# Shaping a helical minibinder against a DUF3870 domain-containing protein

An exposed β-sheet poses an awkward chemical problem: hydrophobic side chains lie among charged ones, and a binder must cover the former without stranding the latter away from water. Here a 64-residue, two-helix minibinder faced such a site on a DUF3870 domain-containing protein from Eubacteriales.

Target sequence: MEGKTHLFSGHAQLPKGIPMRDHLDRATALLEVDLERHIVVKASFITVLPHTSEFLSSIVKGYDLTQGIGPLIREIEGRAHLNSIRAFCKATEIAYEHYREYIKMLNSVDLDEAGFKSHC

Starting binder: DDDDDDDDDELFSRLLDSFIAAVSMAIDAARENPGIDLESVRNVIGDIVDDYGPQFAEILAAKS

In silico complex, binder last:
Amino acid sequence: MEGKTHLFSGHAQLPKGIPMRDHLDRATALLEVDLERHIVVKASFITVLPHTSEFLSSIVKGYDLTQGIGPLIREIEGRAHLNSIRAFCKATEIAYEHYREYIKMLNSVDLDEAGFKSHC
Amino acid sequence: DDDDDDDDDELFSRLLDSFIAAVSMAIDAARENPGIDLESVRNVIGDIVDDYGPQFAEILAAKS
């Protein structure tokens, strides 16, 4: 069941009172990830206008997920000045968390004995 | 001929359009890349159903 890429999704509520909400209920992001390189090979976003979807996709495509999601979110927020942008950032974060959970599952063969130094 | 029916139809139609768009996007990803893991596509569609299902149920219950 292993392929070259895996798909992860995230959904977040669109804010009320914006034009996009008149046609869509949620912001949706899909990340197609190369799990050997941990790179987003394709990102897809549901928006009203195709240009908006293409722009968001262009920011995310090629991103190296091993750097964490924070730098990507900052770039999206810095370049896409849209009323709905926080919802799309949230959707992207949720898709990233699904990716993180899948990677953690794949790596959970051994006990995590080395890194325990935190809260008690 | 009731305006209240138009509001309920609008909510249902908007939610349905969002659902169809989300499922279609997942299927399009699989069609564009034959190397995609089909189990992950199935999981994404399942997540979409789980996210939207309760919303449809609320709308249908409100109509009864």
């Amino acid at each position: 069941m292993e392929g070259k890429t895996h798909l992860f999704s995230g959904h977040a509520q669109l804010p009320k009172g914006i034009p996009m909400r008149d046609h869509l209920d949620r912001a949706t992001a899909l990340l197609e990830v190369d799990l050997e390189r941990h790179i987003v090979v394709k990102a897809s976003f549901i928006t009203v206008l195709p240009h908006t979807s293409e722009f968001l996709s262009s920011i995310v495509k090629g991103y190296d997920l091993t750097q964490g999601i924070g730098p990507l979110i900052r770039e999206i927020e810095g370049r896409a000045h849209l009323n709905s942008i926080r919802a799309f950032c949230k959707a992207t974060e949720i898709a990233y968390e699904h990716y993180r959970e899948y990677i953690k599952m794949l790596n959970s063969v051994d006990l995590d004995e080395a890194g325990f130094k935190s809260h008690c | 001929d009731d305006d209240d029916d138009d509001d309920d139809d609008e909510l249902f139609s908007r939610l349905l359009d969002s659902f169809i768009a989300a499922v279609s996007m997942a299927i399009d990803a699989a069609r564009e890349n034959p190397g995609i893991d089909l189990e992950s596509v199935r999981n994404v569609i399942g997540d979409i159903v789980d996210d939207y299902g309760p919303q449809f149920a609320e709308i249908l219950a409100a109509k009864s």

All structures and outcomes came from computational prediction, and none from an assay. Each variant was made from, and compared with, the best design so far, called the baseline.

## M25K, V44A and D51A

Binder M25 lay against target L30, S44, F45 and I46, binder V44 covered target L7, F8 and S9, and binder D51 formed a salt bridge with target R26. Together, the mutations were predicted to enhance affinity, and all three entered the baseline.

K25 retained target S44 and I46, while A44 kept only target L7. A51 met target H11 and hydrogen-bonded through its backbone to target R26. Binder D7 and L11 also reached target R21, and binder Y52 bonded to target T28. Smaller side chains may have let the second helix settle closer, although no mutation was isolated.

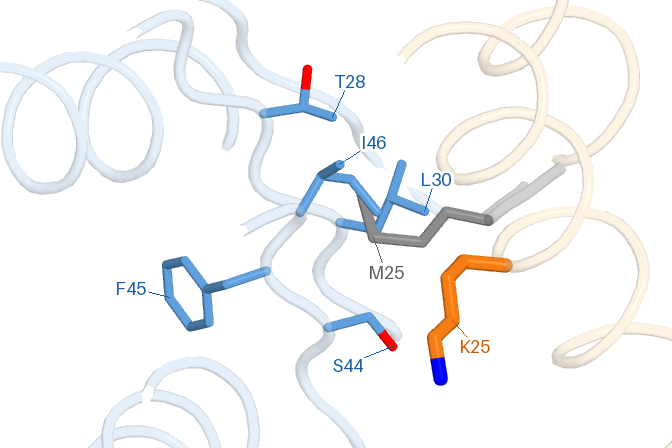
M25K, with the old side chain gray, the new one orange, and target T28, L30, S44, F45 and I46 blue. In every panel, a dashed line is a polar contact in that particular model; only those that persist from model to model count as bonds in the text.

## N33K, G35E and A44L

In the binder's loop, N33 hydrogen-bonded to target T5 and E32, and G35 paired with the backbone of target T5. Binder A44 touched target L7. Predicted binding was far weaker than the baseline's, with no reliable placement of the binder. Lysine probably could not reproduce asparagine's short-range hydrogen bonds, and leucine may have crowded the sheet.

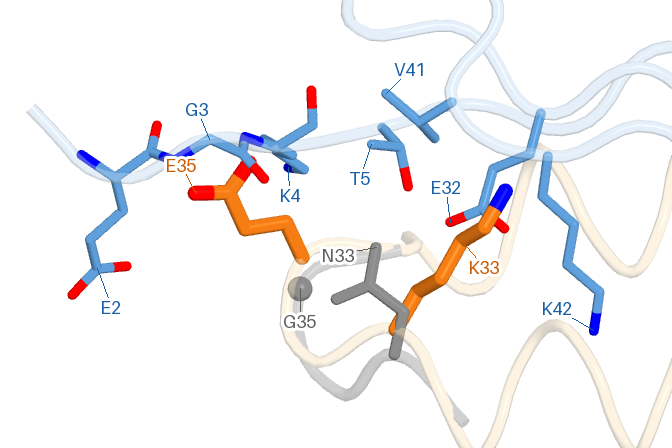
N33K and G35E, overlaid on the baseline pose near target K4, T5 and E32.

## R14K, G35R and I48P

Binder R14 rested on target L24, G35 bonded to target T5, and I48 leaned on target H11. Computed affinity fell sharply, and the complex became uncertain. Proline, which lacks an amide hydrogen, plausibly disrupted the second helix, though the loop's loss of glycine could also have mattered.

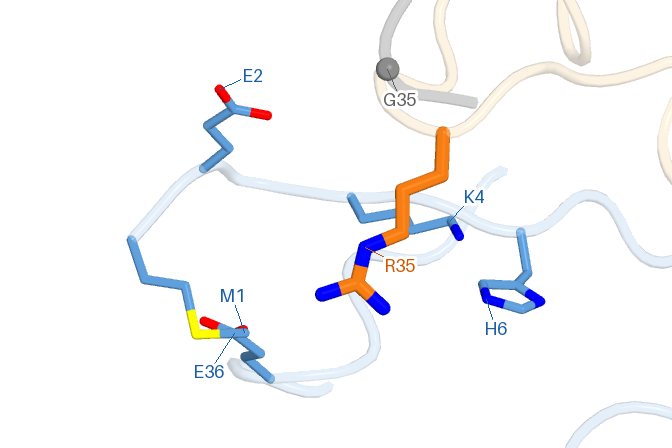
G35R, overlaid on the baseline pose near target E2, K4 and H6.

## A21K, I36A and E58L

Binder A21 contacted target I46, I36 contacted target E32, and E58 had no regular partner. In the model, the mutations left the binder much worse at binding, without a dependable pose. Lysine may have fitted poorly beside the target's isoleucine, while alanine may have left the loop undersupported.

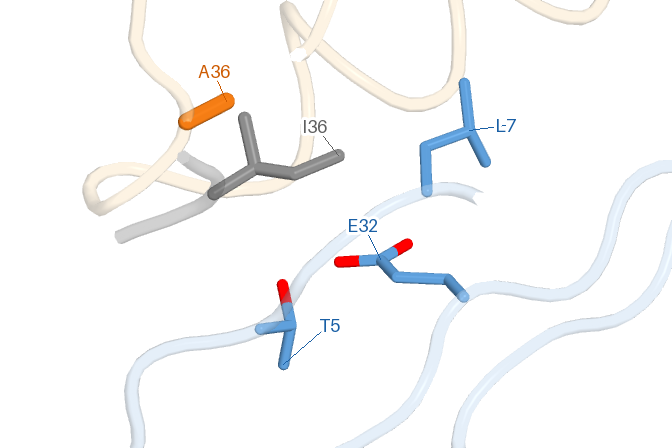
I36A, overlaid on the baseline pose near target T5, L7 and E32.

## K25F, V41F and E58A

Binder K25 lay along target S44 and I46, V41 met target L7, and E58 made no lasting contact. The combination appeared detrimental to predicted binding.

F25 touched target L30, K42, A43 and S44 but not I46, while F41 stayed on target L7. Binder I36 moved from target E32 to L7, and binder D7 and L11 lost target R21. Two bulky rings may have shifted the binder across the sheet.

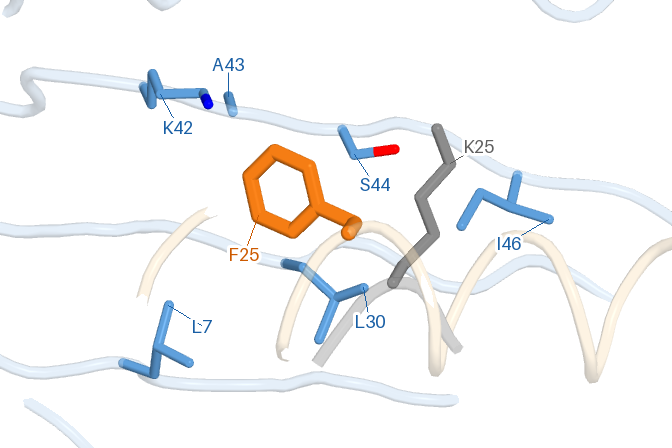
K25F among target L7, L30, K42, A43, S44 and I46.

## A51G, Y52R and Q55L

Binder A51, Y52 and Q55 all engaged target R26, and respectively reached target H11, T28 and Q13. Replacing them was expected to weaken binding greatly. No trustworthy complex emerged. Arginine would bring like charge toward target R26, leucine cannot form side-chain hydrogen bonds, and glycine loosens helices, so each was a plausible cause.

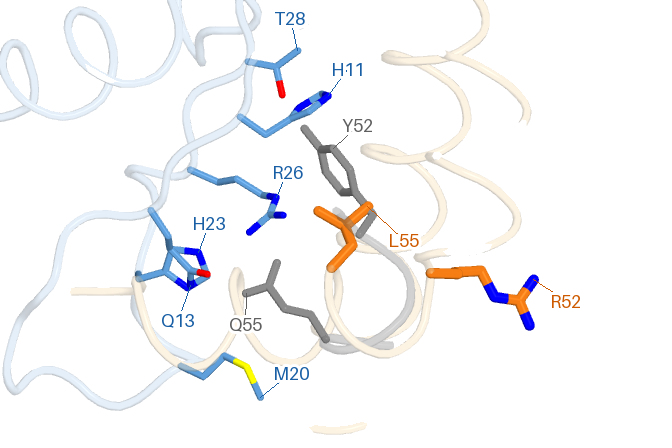
Q55L and Y52R, overlaid on the baseline pose near target Q13, R26 and T28.

## L11N, A26I and A29P

Binder L11 touched target M20 and R21, A26 grazed target L7 and L30, and A29 sat on target L7. The variant was predicted to be strongly affinity-reducing, and its contacts could not be assigned. Proline may have distorted the first helix where it crossed the sheet.

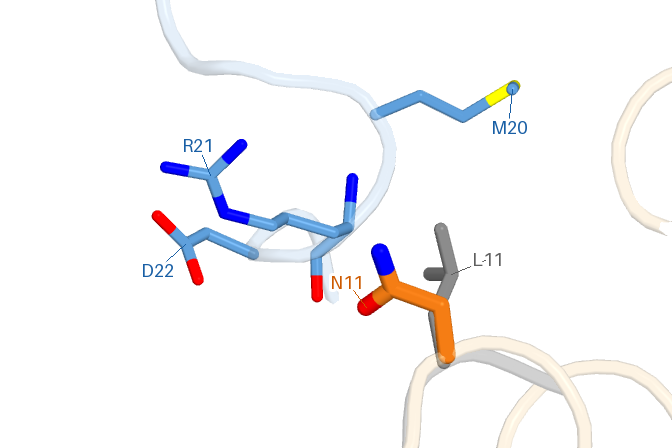
L11N, overlaid on the baseline pose near target M20, R21 and D22.

## A21Q, D47N and A51E

Binder A21 met target I46, D47 hydrogen-bonded to target S9, and A51 engaged target H11 and R26. Modelled binding was much weaker than the baseline's, with no well-defined arrangement. Offering target R26 an acidic partner was therefore insufficient here, perhaps because longer polar side chains were costly to bury at the two alanine sites.

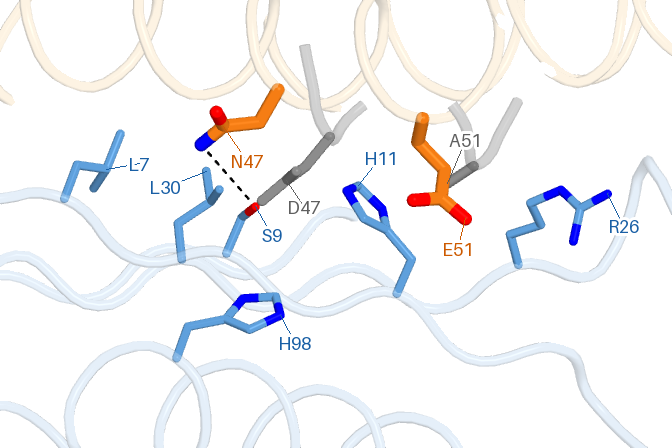
D47N and A51E with target S9, H11 and R26.

## K25M, L38G and A51F

Binder K25 touched target S44 and I46, A51 engaged target H11 and R26, and L38 had no consistent partner. Predicted affinity stayed about level, and the baseline was retained.

Methionine regained target L30 and F45, and F51 spread over target H11, A12, Q13 and R26. Binder L15 gained target R26 as binder D7 lost target R21. Position 51 evidently had room for a ring, although glycine's cost to the helix may have offset the added packing.

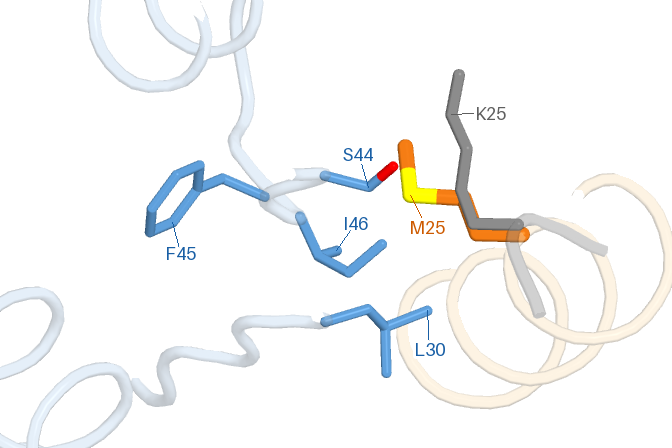
K25M beside target L30, S44, F45 and I46.

## D37L, S40M and E58A

Binder D37 formed a salt bridge with target K4, paired with target T5's backbone and touched target H6. Binder S40 nestled against target H6 and L7, bonding to the latter's backbone, while binder E58 lacked a steady contact. The modelled variant was far worse at binding and could not be placed reliably. Methionine probably could neither fit serine's space nor replace its hydrogen bond.

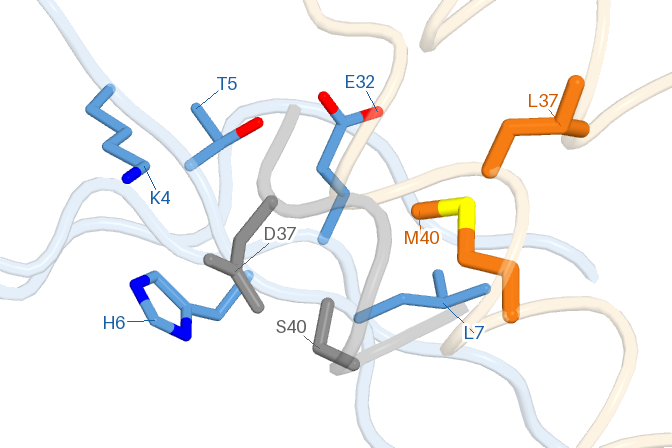
S40M and D37L, overlaid on the baseline pose near target K4, T5, H6 and L7.

## D7E, R14V and K25H

Binder D7 contacted target R21, R14 contacted target L24, and K25 contacted target S44 and I46. The mutations appeared inconsequential for predicted binding and were not kept.

H25 preserved both contacts and added a hydrogen bond to target S44. E7 and V14 had no stable partners, and binder A29 lost target L7. These lost contacts were either modest contributors or balanced by the new bond.

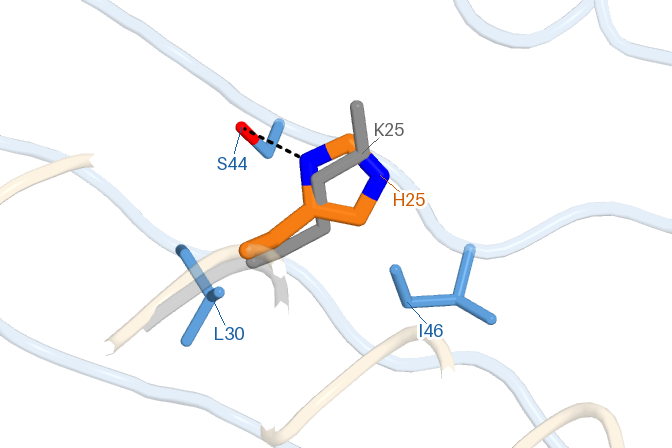
K25H beside target L30, S44 and I46.

## R14K, A29N and A44P

Binder R14 touched target L24, while A29 and A44 met target L7 from separate helices. The mutations were expected to weaken binding severely, and the pose was unresolved. A polar amide beside the target's leucine and a proline within the second helix could each have spoiled this shared packing.

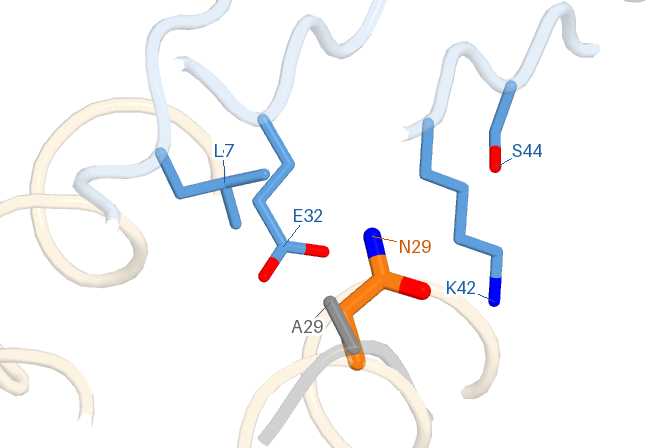
A29N, overlaid on the baseline pose near target L7, E32, K42 and S44.

## L11R, A29K and V41A

Binder L11 lay against target M20 and R21, and both A29 and V41 against target L7. The change was computed to reduce affinity greatly, leaving no credible docking geometry. Likely liabilities were positive charge near target R21 and the exchange of nonpolar cover for a charge at target L7.

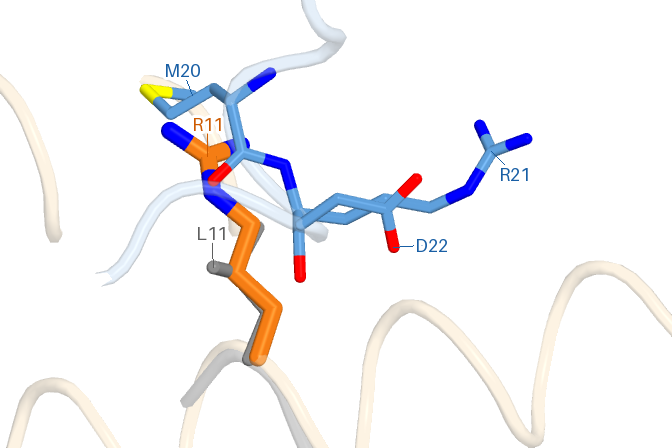
L11R, overlaid on the baseline pose near target M20, R21 and D22.

## D8L, S18L and D37S

Binder D8 had no persistent contact, and S18 only brushed target I46. Binder D37 held target K4 by a salt bridge, T5 by a backbone bond and H6 by packing. Predicted binding was stronger than the baseline's, and all three mutations were carried forward.

L18 settled on target T47, and L8 grazed target M20. S37 kept the contacts with target T5 and H6 without the salt bridge. Binder A21 lost target I46, and binder G35 switched its backbone bond from target T5 to K4. Leucine's added nonpolar surface at 18 was a plausible contributor, though its effect was not separated.

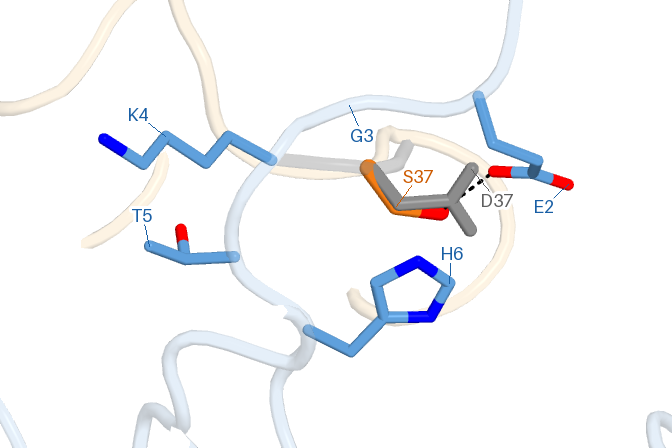
D37S alongside target K4, T5 and H6.

## G35H, E39Q and S40N

Binder G35 paired with target K4's backbone, E39 had no regular partner, and S40 touched target H6 and L7, bonding to the latter's backbone. Against the new baseline, predicted affinity fell steeply.

H35 merely rested on target K4, and N40 hydrogen-bonded to target H6 instead of L7. Binder L18 gained target I46, while binder A29 lost target L7. The loss of hydrogen bonds to the target's backbone offered the likeliest explanation.

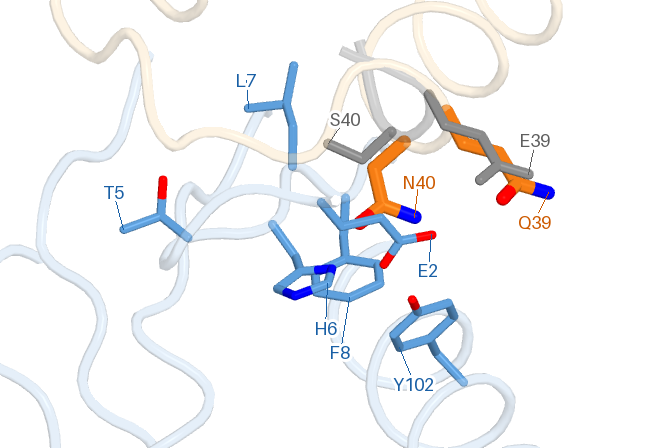
S40N and E39Q near target T5, H6, L7 and F8.

## L15I, A22I and I36A

Binder L15 skimmed target R26, A22 sat on target I46, and I36 met target E32. In the model, the mutations left the binder much worse at binding, its position undetermined. Branched isoleucine may have overfilled the space at 22, although I36A had also accompanied an earlier large loss.

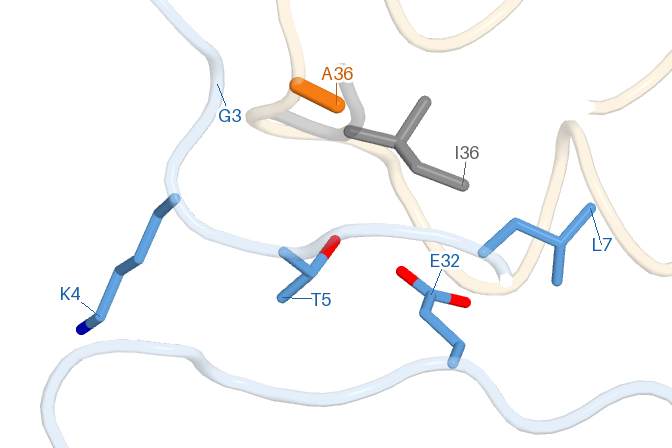
I36A, overlaid on the baseline pose near target K4, T5, L7 and E32.

## A26L, I48H and E58D

Binder A26 lightly touched target L7 and L30, I48 rested on target H11, and E58 had no lasting partner. The set appeared highly detrimental to predicted binding.

L26 packed against both target leucines, and H48 added a hydrogen bond to target H11. Binder L15 gained target L24 and G35 regained target T5, but binder A29 lost target L7 and Y52 lost its bond to target T28. These mixed changes did not explain so large a decline.

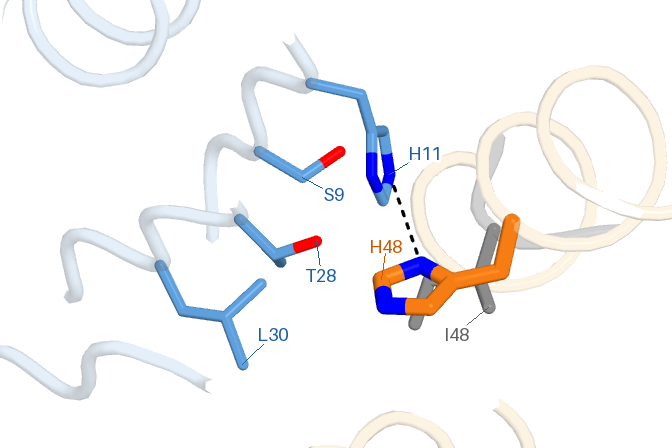
I48H among target S9, H11, T28 and L30.

## L11W, G35Q and I48Y

Binder L11 had no steady contact in this baseline, G35 bonded to target K4's backbone, and I48 touched target H11. The mutations were expected to weaken binding markedly, and no convincing pose remained. Tyrosine may have been too large for the site, or glutamine may have disfavored the loop's turn.

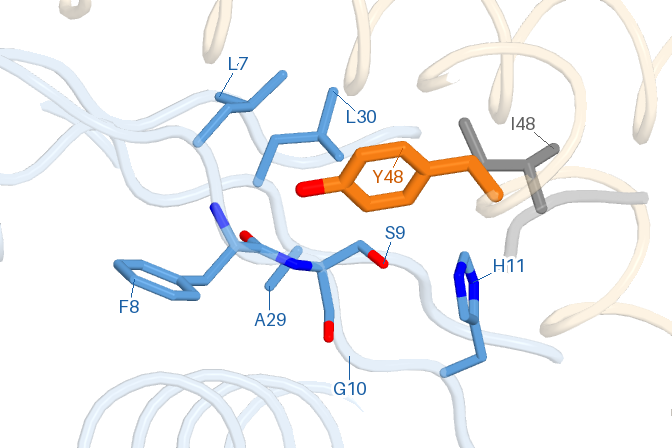
I48Y, overlaid on the baseline pose near target S9, H11 and L30.

## The resulting design and the target's preferences

The best design combined M25K, V44A and D51A with D8L, S18L and D37S, and was predicted to bind far better than the start, through a confidently modelled interface.

Final binder: DDDDDDDLDELFSRLLDLFIAAVSKAIDAARENPGISLESVRNAIGDIVDAYGPQFAEILAAKS

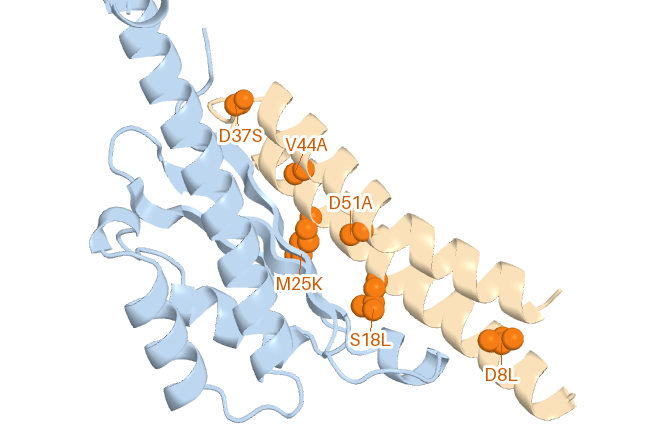
The final complex, with the target pale blue, the binder pale orange and side chains differing from the start as orange spheres.

Because mutations came in groups, preferences at single positions remained inferences. The predictions favored small nonpolar binder residues facing the sheet: alanine at 29 and 44 over target L7, at 22 over target I46, and at neighboring 21 and 26. Larger aliphatic residues suited binder 18, against target T47, and binder 48, against target H11.

Along target K4 to L7, the predictions favored hydrogen bonding from binder N33, G35, S40 and the backbone at 37, supported by binder I36. The best design also kept polar links from binder E32 to target K42, D47 to target S9, Y52 to target T28, Q55 to target R26 and D7 to target R21. Binder position 25 accommodated lysine, methionine or histidine, and 51 alanine or phenylalanine, while salt bridges from 37 and 51 appeared dispensable.

The predictions disfavored prolines within the binder's helices, polar or bulky replacements for the alanines facing target L7 and I46, and any tested substitute for binder G35, S40 or I48.